# Reading an antibody interface with a Sel1 repeat protein

An arginine projects from a helix of the target, a bacterial Sel1 repeat family protein, and both chains of an antibody Fv meet around it. What should the antibody offer this residue and its neighbours? Every structure and binding outcome here is computed, and none has been tested by experiment.

Target sequence: MPHGISCALTGLWHDANGDWNTAHRVIQAGNSEEDAWVHAYLHRKEGDIDNAHYWYRRCNRQPAIESLENEWTTIAIALLEKDTDARST

Starting design: VH: EVQLVQSGAEVKKPGESLKISCKGSGYTFTSYWLGWVRQMPGKGLEWMGDINPNTSYTYYSEKFKVQVTISADKSISTAYLQWSSLKASDTAMYYCARPYGSDPLGFVYWGQGTLVTVSS VL: DIVMTQTPLSLSVTPGQPASISCRSSQSIKYKDVDDELHWYLQKPGQSPQLLIYEVSNRFEGVPDRFSGSGSGTDFTLKISRVEAEDVGVYYCMQIFGARITFGQGTKVEIK

Co-folded model of the target and the binder:
């Protein structure tokens, strides 16, 4: 992963490489809405639904109903679009 | 300044419908969940449910899930608590409340309360 | 649903003396990577509730340091080191677990 990327993007990258524990540890270091979104996804993936709902609420989102793969992609696109907007400004 | 201003006191009869309101100002209404809390006369606080005003997604307490409807109209920064058929046991003070920030979940900003009296 | 049980339900305190309020949850509210979401409120007579302590032990803005909170898991305590006349009212604990919120039944604090 490139230097200077968000905890959220780093977390998604570790999750995509099959390392849920590292993904979870990385996003715990962040406190952004995006970190909370990835956090919610990770708990949904592991089946801890109460914890997932806590984090969805904390990122001002309703719980996802799409597949785990689709949610991962949706988060990744949103993070990359946000990063692109910040760099072009 | 964050403010939650609720609609005025109501006196109703059993079986009547009612919709009370909570208008948020001084902040971006769609960025925070908004909760409703009941307090029956001489009794404690009871959480009824929360709404995400941007999506209208609502969490309900199991106790209130079939008794009330929580809704919001984000175009006028207003949330609602609604009964289709009031009972005498619905006599209570009703508060709306909002958390401090996007991350803390404790209620910090409270409306002034709406007293609903249902007399048979 | 989680049940929050407060003890005592009523407390009559001589001014200047300490007070202690217990809040016990029916199951642990501690879960992975989340601080215990246990908060304390004071409702003074005729007023809306006000936040005193958030996340077990953190005093909210403007709350005097005579108020302190402690606990974890299922057992939580609010302490007032020296009760003053302005502290009269009903104290509630509140927990958040997942998306669900539960208040304790309240503890009325009065001055003798």
């Amino acid at each position: 992963m490139p230097h200077g990327i968000s905890c959220a993007l780093t977390g998604l990258w570790h999750d995509a490489n099959g390392d849920w524990n590292t993904a979870h540890r990385v996003i715990q270091a962040g406190n952004s809405e995006e970190d909370a979104w990835v956090h919610a996804y990770l708990h949904r993936k592991e089946g801890d639904i109460d914890n997932a709902h806590y984090w969805y609420r904390r990122c001002n989102r309703q719980p996802a109903i799409e597949s785990l793969e689709n949610e991962w992609t949706t988060i990744a696109i949103a993070l990359l679009e946000k990063d692109t907007d910040a760099r072009s400004t | 300044e964050v403010q939650l201003v609720q609609s005025g006191a109501e006196v109703k009869k059993p079986g009547e419908s009612l919709k009370i309101s909570c208008k948020g100002s001084g902040y971006t209404f769609t960025s925070y969940w908004l909760g409703w809390v009941r307090q029956m006369p001489g009794k404690g606080l009871e959480w009824m449910g929360d709404i995400n005003p941007n999506t209208s997604y609502t969490y309900y307490s199991e106790k209130f899930k079939v008794q009330v409807t929580i809704s919001a109209d984000k175009s006028i920064s207003t949330a609602y608590l609604q009964w289709s058929s009031l009972k005498a046991s619905d006599t209570a003070m009703y508060y709306c409340a909002r958390p401090y920030g996007s991350d803390p979940l404790g209620f910090v900003y409270w409306g002034q309360g709406t007293l609903v009296t249902v007399s048979s | 649903d989680i049940v929050m049980t407060q003890t005592p339900l009523s407390l009559s305190v001589t001014p200047g003396q300490p007070a202690s309020i217990s809040c016990r949850s029916s199951q642990s509210i501690k879960y992975k990577d989340v601080d215990d979401e246990l908060h304390w409120y004071l409702q003074k007579p005729g007023q809306s509730p006000q936040l005193l302590i958030y996340e077990v032990s953190n005093r909210f803005e403007g709350v005097p340091d005579r108020f302190s909170g402690s606990g974890s898991g299922t057992d939580f305590t609010l302490k007032i080191s020296r009760v003053e006349a302005e502290d009269v009212g009903v104290y509630y604990c509140m927990q958040i677990f997942g998306a669900r919120i539960t208040f304790g039944q309240g503890t009325k604090v009065e001055i003798k």

Numbering runs sequentially along each chain. Antibody residues are marked heavy or light, and all others belong to the target.

That arginine, Arg57, begins in a salt bridge with heavy Asp50, with heavy Trp33 lying against it. Nearby, Tyr54 is surrounded by residues from both chains. Each trial mutates the running best, initially the starting design.

## Trial 1

Heavy Tyr32 grazes Asn60, heavy Asp50 pairs with Arg57, heavy Tyr59 rests on Pro63, and light Asp33 hydrogen-bonds to His24, His39 and His43. What follows from heavy Y32R/D50G/Y59M with light D33P?

Prediction: A large loss, with no reliable pose for the complex. Removing the carboxylates that face the arginine and the histidines is a plausible cause, though no single mutation can be blamed.

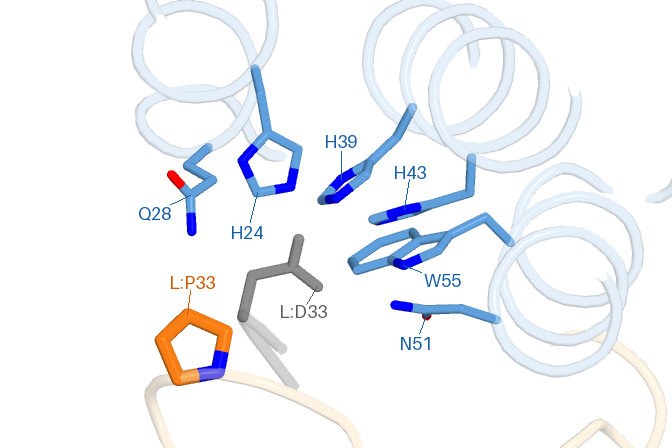
Light D33P, laid onto the earlier pose near target His24, His39 and His43, with the old side chain gray, the new one orange and target residues blue. Throughout, dashed lines are the polar contacts of just the one model drawn; some don't hold up in repeat predictions, and the text doesn't count them.

## Trial 2

Heavy Tyr57 covers Gln62 and Pro63, heavy Leu105 touches Tyr54, light Asp33 faces the histidines, and light Ala99 makes a backbone hydrogen bond to Arg57. How does heavy Y57H/L105Y with light D33S/A99G fare?

Prediction: The loss is large, and the antibody cannot be placed with confidence. Serine can hydrogen-bond but lacks aspartate's charge and reach, which may be part of the problem.

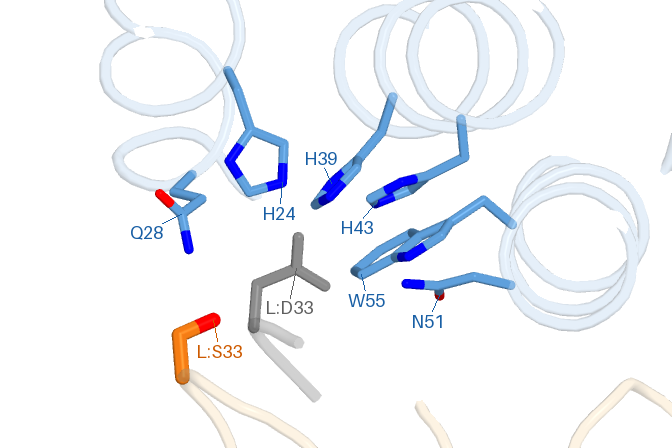
Light D33S, laid onto the earlier pose beside target His24, His39 and His43.

## Trial 3

Heavy Thr30 makes a backbone hydrogen bond to Asn60. Light Tyr31 lies against Asn51 and Tyr54, light Val34 meets Tyr54 and Trp55, and light Ile101 brushes Arg57. What about heavy T30I with light Y31L/V34L/I101P?

Prediction: A large loss, so the starting design stays. No dependable pose emerges to explain it, although proline could distort the light chain's third binding loop.

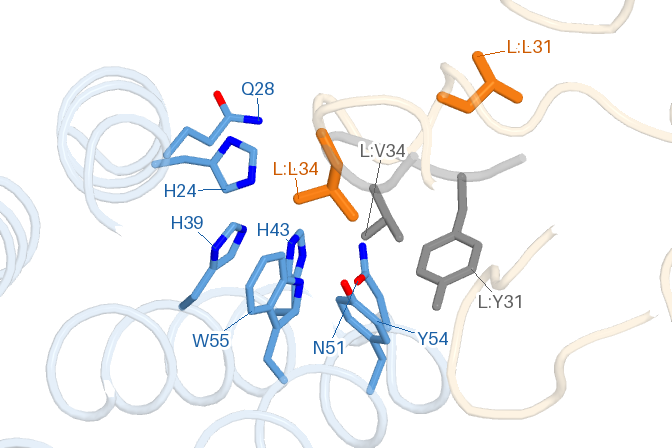
Light Y31L/V34L near target Asn51, Tyr54 and Trp55.

## Trial 4

Heavy Pro104 and light Ile29 have no lasting contact with the target. Light Tyr31 touches Asn51 and Tyr54, and light Ala99 has its backbone bond to Arg57. Where does heavy P104I with light I29L/Y31Q/A99Y lead?

Prediction: To a gain, and a new running best. Light Tyr99 keeps the backbone bond and adds packing against His53, while light Gln31 only skims Asp50, Asn51 and Tyr54. The other two positions still make no steady contact. The added ring contact may help, but its contribution is not isolated.

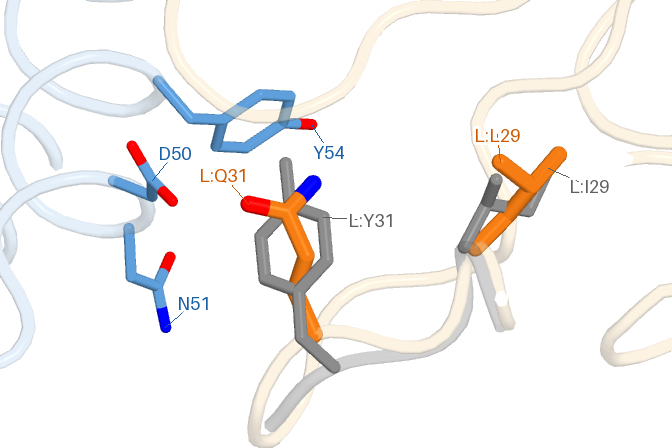
Light I29L/Y31Q, shown with target Asp50, Asn51 and Tyr54.

## Trial 5

Heavy Tyr57 sits over Gln62 and Pro63, while light Ile96 scarcely reaches Tyr54. Heavy Y57F with light I96L removes a hydroxyl and moves a branch point. Do such small differences matter?

Prediction: They bring a gain, and both are carried forward. Heavy Phe57 keeps the same partners, and light Leu96 now nestles against Tyr54 and Arg57. Branching farther from the backbone probably lets leucine fill this space better.

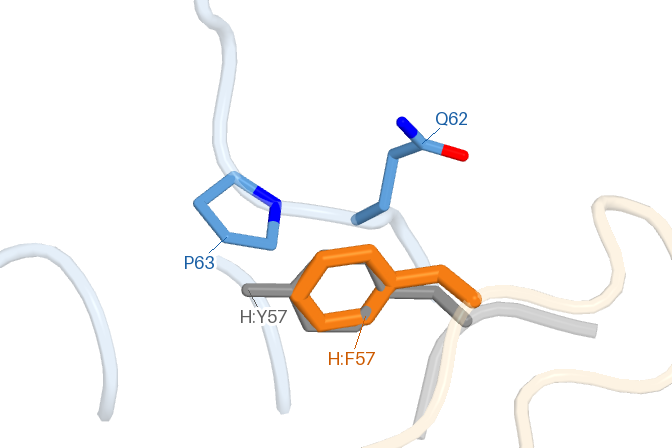
Heavy Y57F beside target Gln62 and Pro63.

## Trial 6

In the running best, heavy Ser102 makes a backbone hydrogen bond to Arg58, and light Asp33 bonds to His24, Gln28 and His43. What happens with the larger side chains of heavy S102R and light D33F?

Prediction: The result is a loss. Heavy Arg102 keeps the backbone bond and leans on Glu33 and Arg58. Light Phe33 touches His24 and Gln28, but the hydrogen bonds are gone, suggesting that a nonpolar ring is a poor substitute in this polar patch.

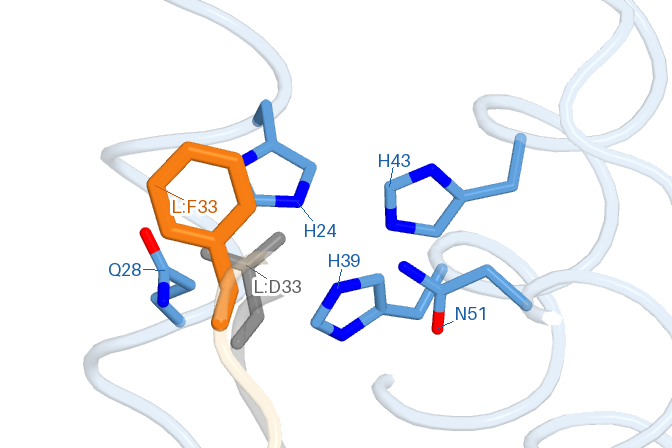
Light D33F among target His24, Gln28, His39 and His43.

## Trial 7

Heavy Tyr59 now hydrogen-bonds to His53 and lies against His53, Arg57 and Pro63. Heavy Leu105 contacts Tyr54 and Arg58. How does the interface take heavy Y59I/L105Y, which removes one ring and adds another?

Prediction: It suffers a large loss. Heavy Tyr105 bonds to Arg57 and touches Arg58 but leaves Tyr54. Heavy Ile59 has no steady partner, and heavy Thr55 stops packing against Gln62. The new bond apparently cannot repay so much lost contact.

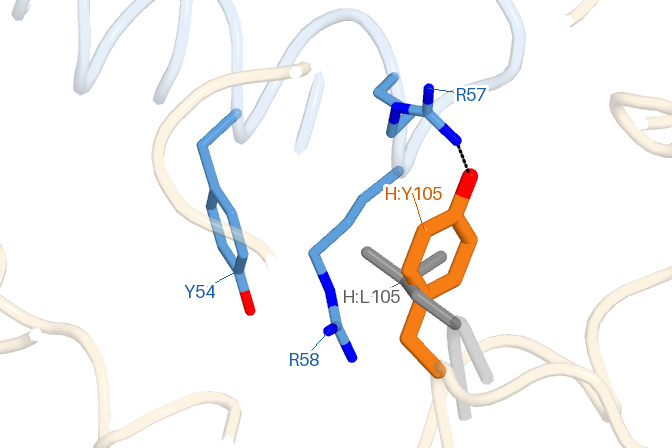
Heavy L105Y with target Tyr54, Arg57 and Arg58.

## Trial 8

Heavy Tyr32 grazes Asn60, and heavy Phe57 covers Gln62 and Pro63. Light Gly98 skims Asp50, His53, Tyr54 and Arg57, while light Tyr99 engages His53 and Arg57. What would you expect from heavy Y32F/F57R with light G98A/Y99K?

Prediction: A large loss, without a trustworthy pose. Replacing packing rings with positive charges on this arginine-rich surface may be costly, and a methyl at light position 98 could crowd the helix.

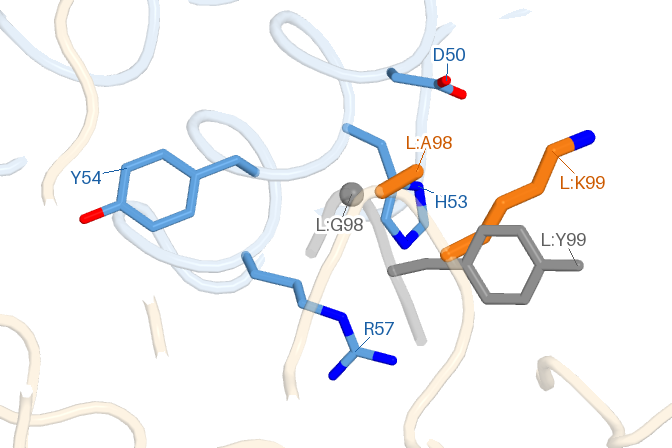
Light G98A/Y99K near target Asp50, His53, Tyr54 and Arg57.

## Trial 9

Heavy Trp33 lies along Arg57 and bonds to its backbone, while heavy Asp50 pairs with its charge. Light Leu96 touches Arg57 and Tyr54, and light Gln31 brushes Asp50, Asn51 and Tyr54. What does heavy W33L/D50E with light Q31L/L96F do?

Prediction: It produces a large loss and leaves the pose uncertain. Glutamate preserves the negative charge, so charge alone seems insufficient; the shape of the pocket around Arg57 probably matters too.

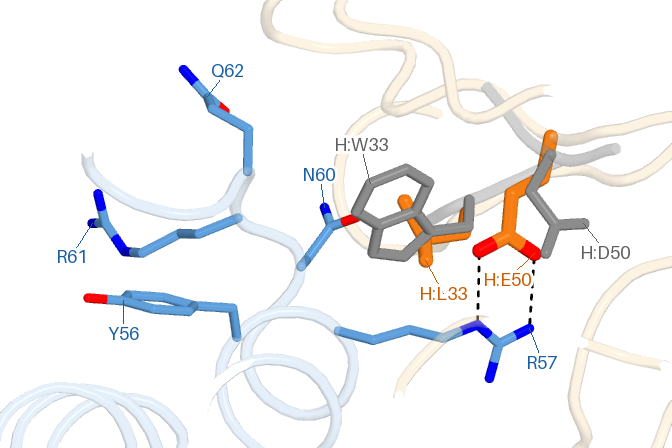
Heavy W33L/D50E around target Tyr56, Arg57 and Asn60.

## Trial 10

Heavy Ser31 makes a backbone bond to Asn60, and heavy Asp103 just reaches Arg58. Light Leu96 rests against Tyr54 and Arg57, with light Gly98 skimming the same helix. How about heavy S31T/D103I with light L96D/G98N?

Prediction: The loss is large. Light Asp96 forms a salt bridge with Arg57, heavy Ile103 makes a backbone bond to Arg58, and heavy Thr31 keeps its bond. But the leucine's packing disappears, light Asn98 only grazes Arg57, and light Phe97 leaves target Asp50. Burying a charge costs hydration, which a salt bridge may not repay.

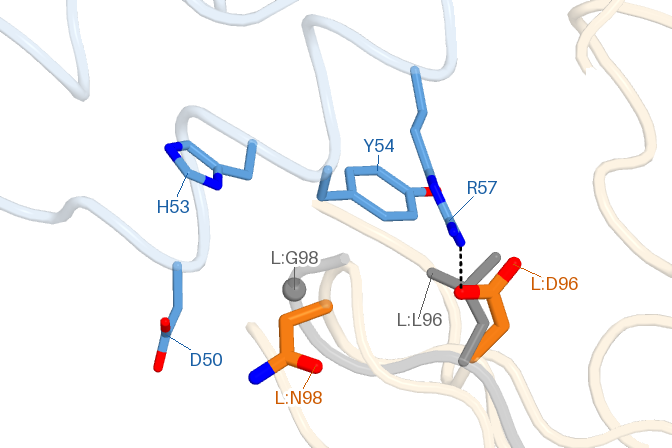
Light L96D/G98N beside target Asp50, His53, Tyr54 and Arg57.

## Trial 11

Heavy Ser102 offers its backbone bond to Arg58, and light Val34 contacts Tyr54 and Trp55. Heavy S102L with light V34A enlarges one side chain and trims the other. Which way does the balance tip?

Prediction: Toward a gain, making this the running best. Heavy Leu102 retains the bond and adds packing against Glu33 and Asn60. Light Ala34 keeps only Tyr54, while neighbouring light Asp33 gains a bond to His39. Either the added packing or extra room for the aspartate could be responsible.

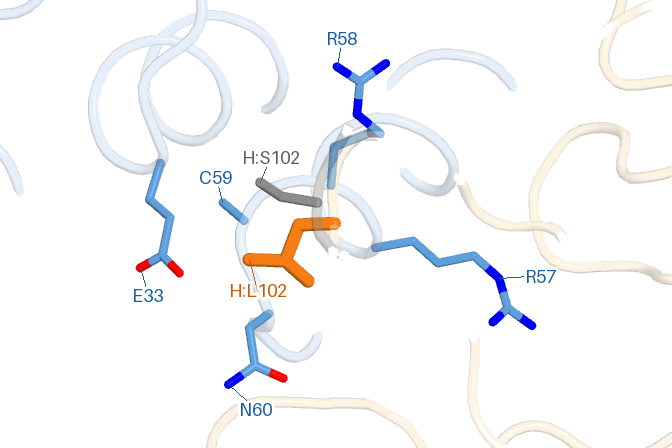
Heavy S102L near target Glu33, Arg58 and Asn60.

## Trial 12

Heavy Phe57 lies over Gln62 and Pro63, and light Lys32 forms a salt bridge with Glu46. What comes of heavy F57Y with light K32S?

Prediction: Essentially no change, and the running best stands. Heavy Tyr57 packs as before, light Ser32 hydrogen-bonds to Asn51, and light Asp33 adds a bond to Trp55. These may offset the lost salt bridge, or that bridge may contribute little.

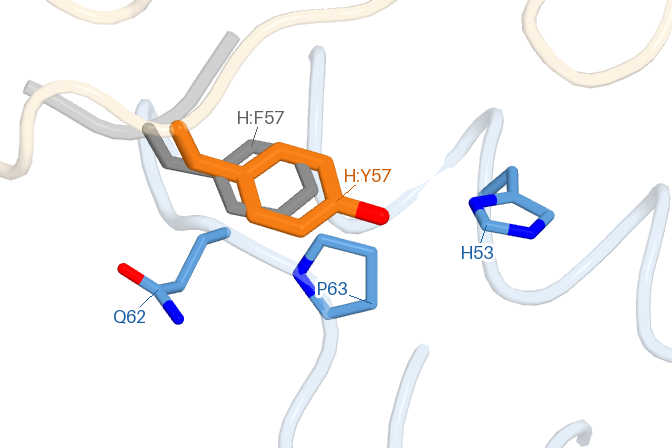
Heavy F57Y with target His53, Gln62 and Pro63.

## Trial 13

Heavy Asn52 hydrogen-bonds to both backbone and side chain of Asn60, and heavy Leu105 meets Tyr54 and Arg58. Light Phe97 rests on target Asp50, while light Tyr99 engages His53 and Arg57. What is the effect of heavy N52R/L105G with light F97A/Y99R?

Prediction: A large loss, despite new salt bridges from light Arg99 to target Asp50 and from light Glu37 to Arg58. Heavy Arg52 loses the bond to Asn60's side chain, and heavy Gly105 and light Ala97 fall out of contact. Stripping away nonpolar packing likely contributes.

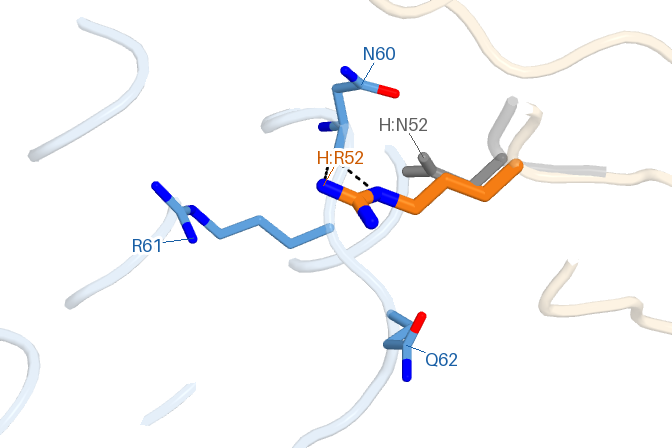
Heavy N52R beside target Asn60, Arg61 and Gln62.

## Trial 14

Heavy Asn52 bonds to Asn60, while light Tyr99 lies against His53 and makes its backbone bond to Arg57. How does heavy N52H with light Y99P compare?

Prediction: It comes out as a loss. Heavy His52 keeps the hydrogen bonds and adds packing against Asn60 and Arg61, and light Pro99 retains the tyrosine's partners. The contacts do not explain this result.

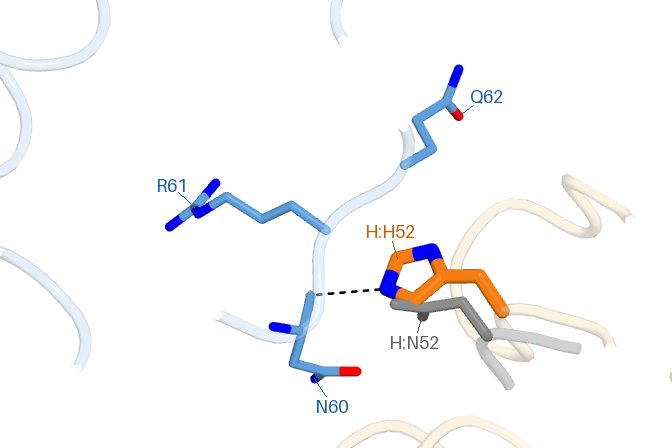
Heavy N52H beside target Asn60, Arg61 and Gln62.

## Trial 15

Heavy Leu102 touches Glu33 and Asn60 and makes a backbone bond to Arg58, which heavy Asp103 only brushes. What follows from the conservative pair heavy L102V/D103E?

Prediction: A loss follows. Heavy Val102 keeps the bond and Glu33 but packs against Arg58 instead of Asn60. Heavy Glu103 remains peripheral, and heavy Tyr59 slips off Arg57. Valine's shorter reach is one possible cause.

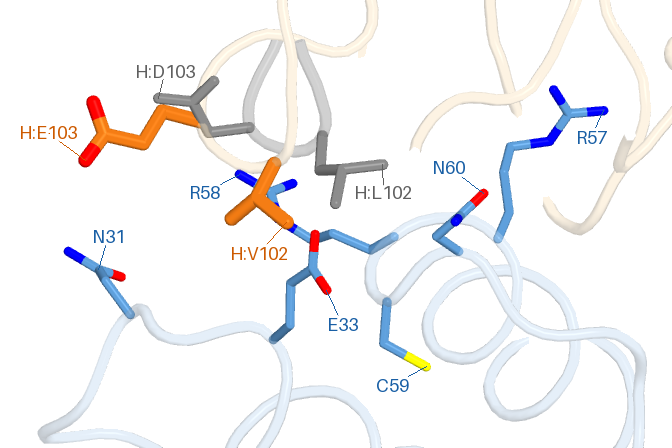
Heavy L102V/D103E near target Glu33, Arg58 and Asn60.

## Trial 16

Light Glu37 lies against Tyr54 and hydrogen-bonds to it, and light Phe97 rests on target Asp50. Does light E37Q/F97Y, removing a charge and adding a hydroxyl, shift anything?

Prediction: Modelled binding holds about level, so the running best is kept. Light Gln37 and light Tyr97 preserve the old contacts, suggesting that a neutral hydrogen-bond partner can serve Tyr54.

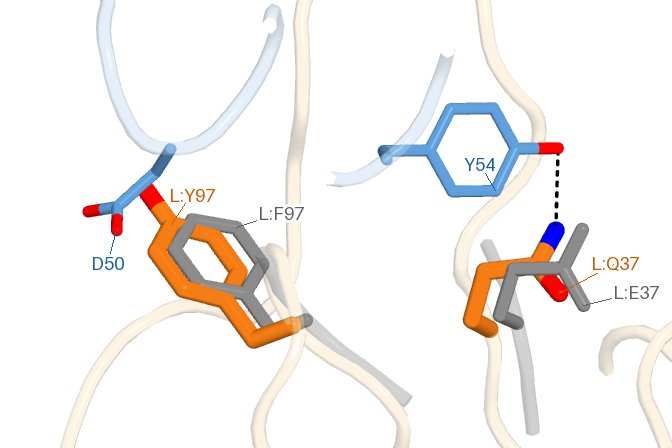
Light E37Q/F97Y with target Asp50 and Tyr54.

## What the target asks of a binder

The overall best comes from trial 11 and carries heavy Y57F/S102L/P104I with light I29L/Y31Q/V34A/I96L/A99Y. It shows a large predicted gain over the start, with moderate confidence in the modelled interface.

Final design: VH: EVQLVQSGAEVKKPGESLKISCKGSGYTFTSYWLGWVRQMPGKGLEWMGDINPNTSFTYYSEKFKVQVTISADKSISTAYLQWSSLKASDTAMYYCARPYGLDILGFVYWGQGTLVTVSS VL: DIVMTQTPLSLSVTPGQPASISCRSSQSLKQKDADDELHWYLQKPGQSPQLLIYEVSNRFEGVPDRFSGSGSGTDFTLKISRVEAEDVGVYYCMQLFGYRITFGQGTKVEIK

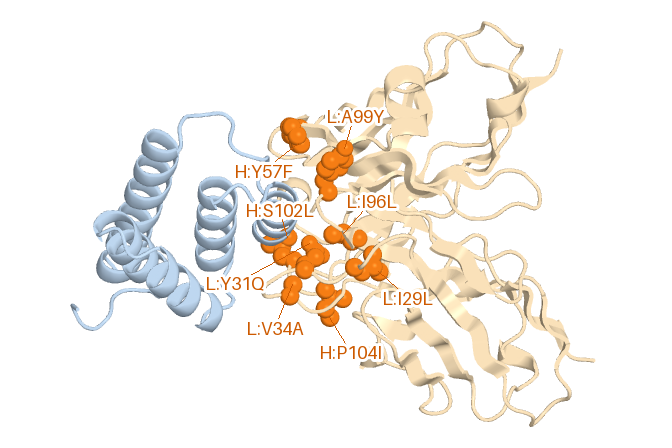
The whole final complex, with the target pale blue, the binder pale orange and side chains that differ from the start as orange spheres.

The predictions favor enclosing Arg57 with a carboxylate at heavy 50, aromatic rings at heavy 33 and 59, and leucine at light 96. Tyr54 appears to suit packing from heavy Leu105 and a hydrogen-bond partner at light 37. The histidine patch favors light Asp33: every variant replacing it fares worse, though always alongside other mutations.

Around this core, the favored design has heavy Asn52 and heavy Leu102 at Asn60, a phenyl ring at heavy 57 over Pro63, and rings at light 97 and 99 against target Asp50 and His53, with glycine between them. Light 32 seems more tolerant.

Because the mutations come in groups, these preferences remain inferences. Together, the predictions argue against reshaping the Arg57 pocket wholesale, removing the acid from the histidines, or trading close nonpolar packing for extra salt bridges.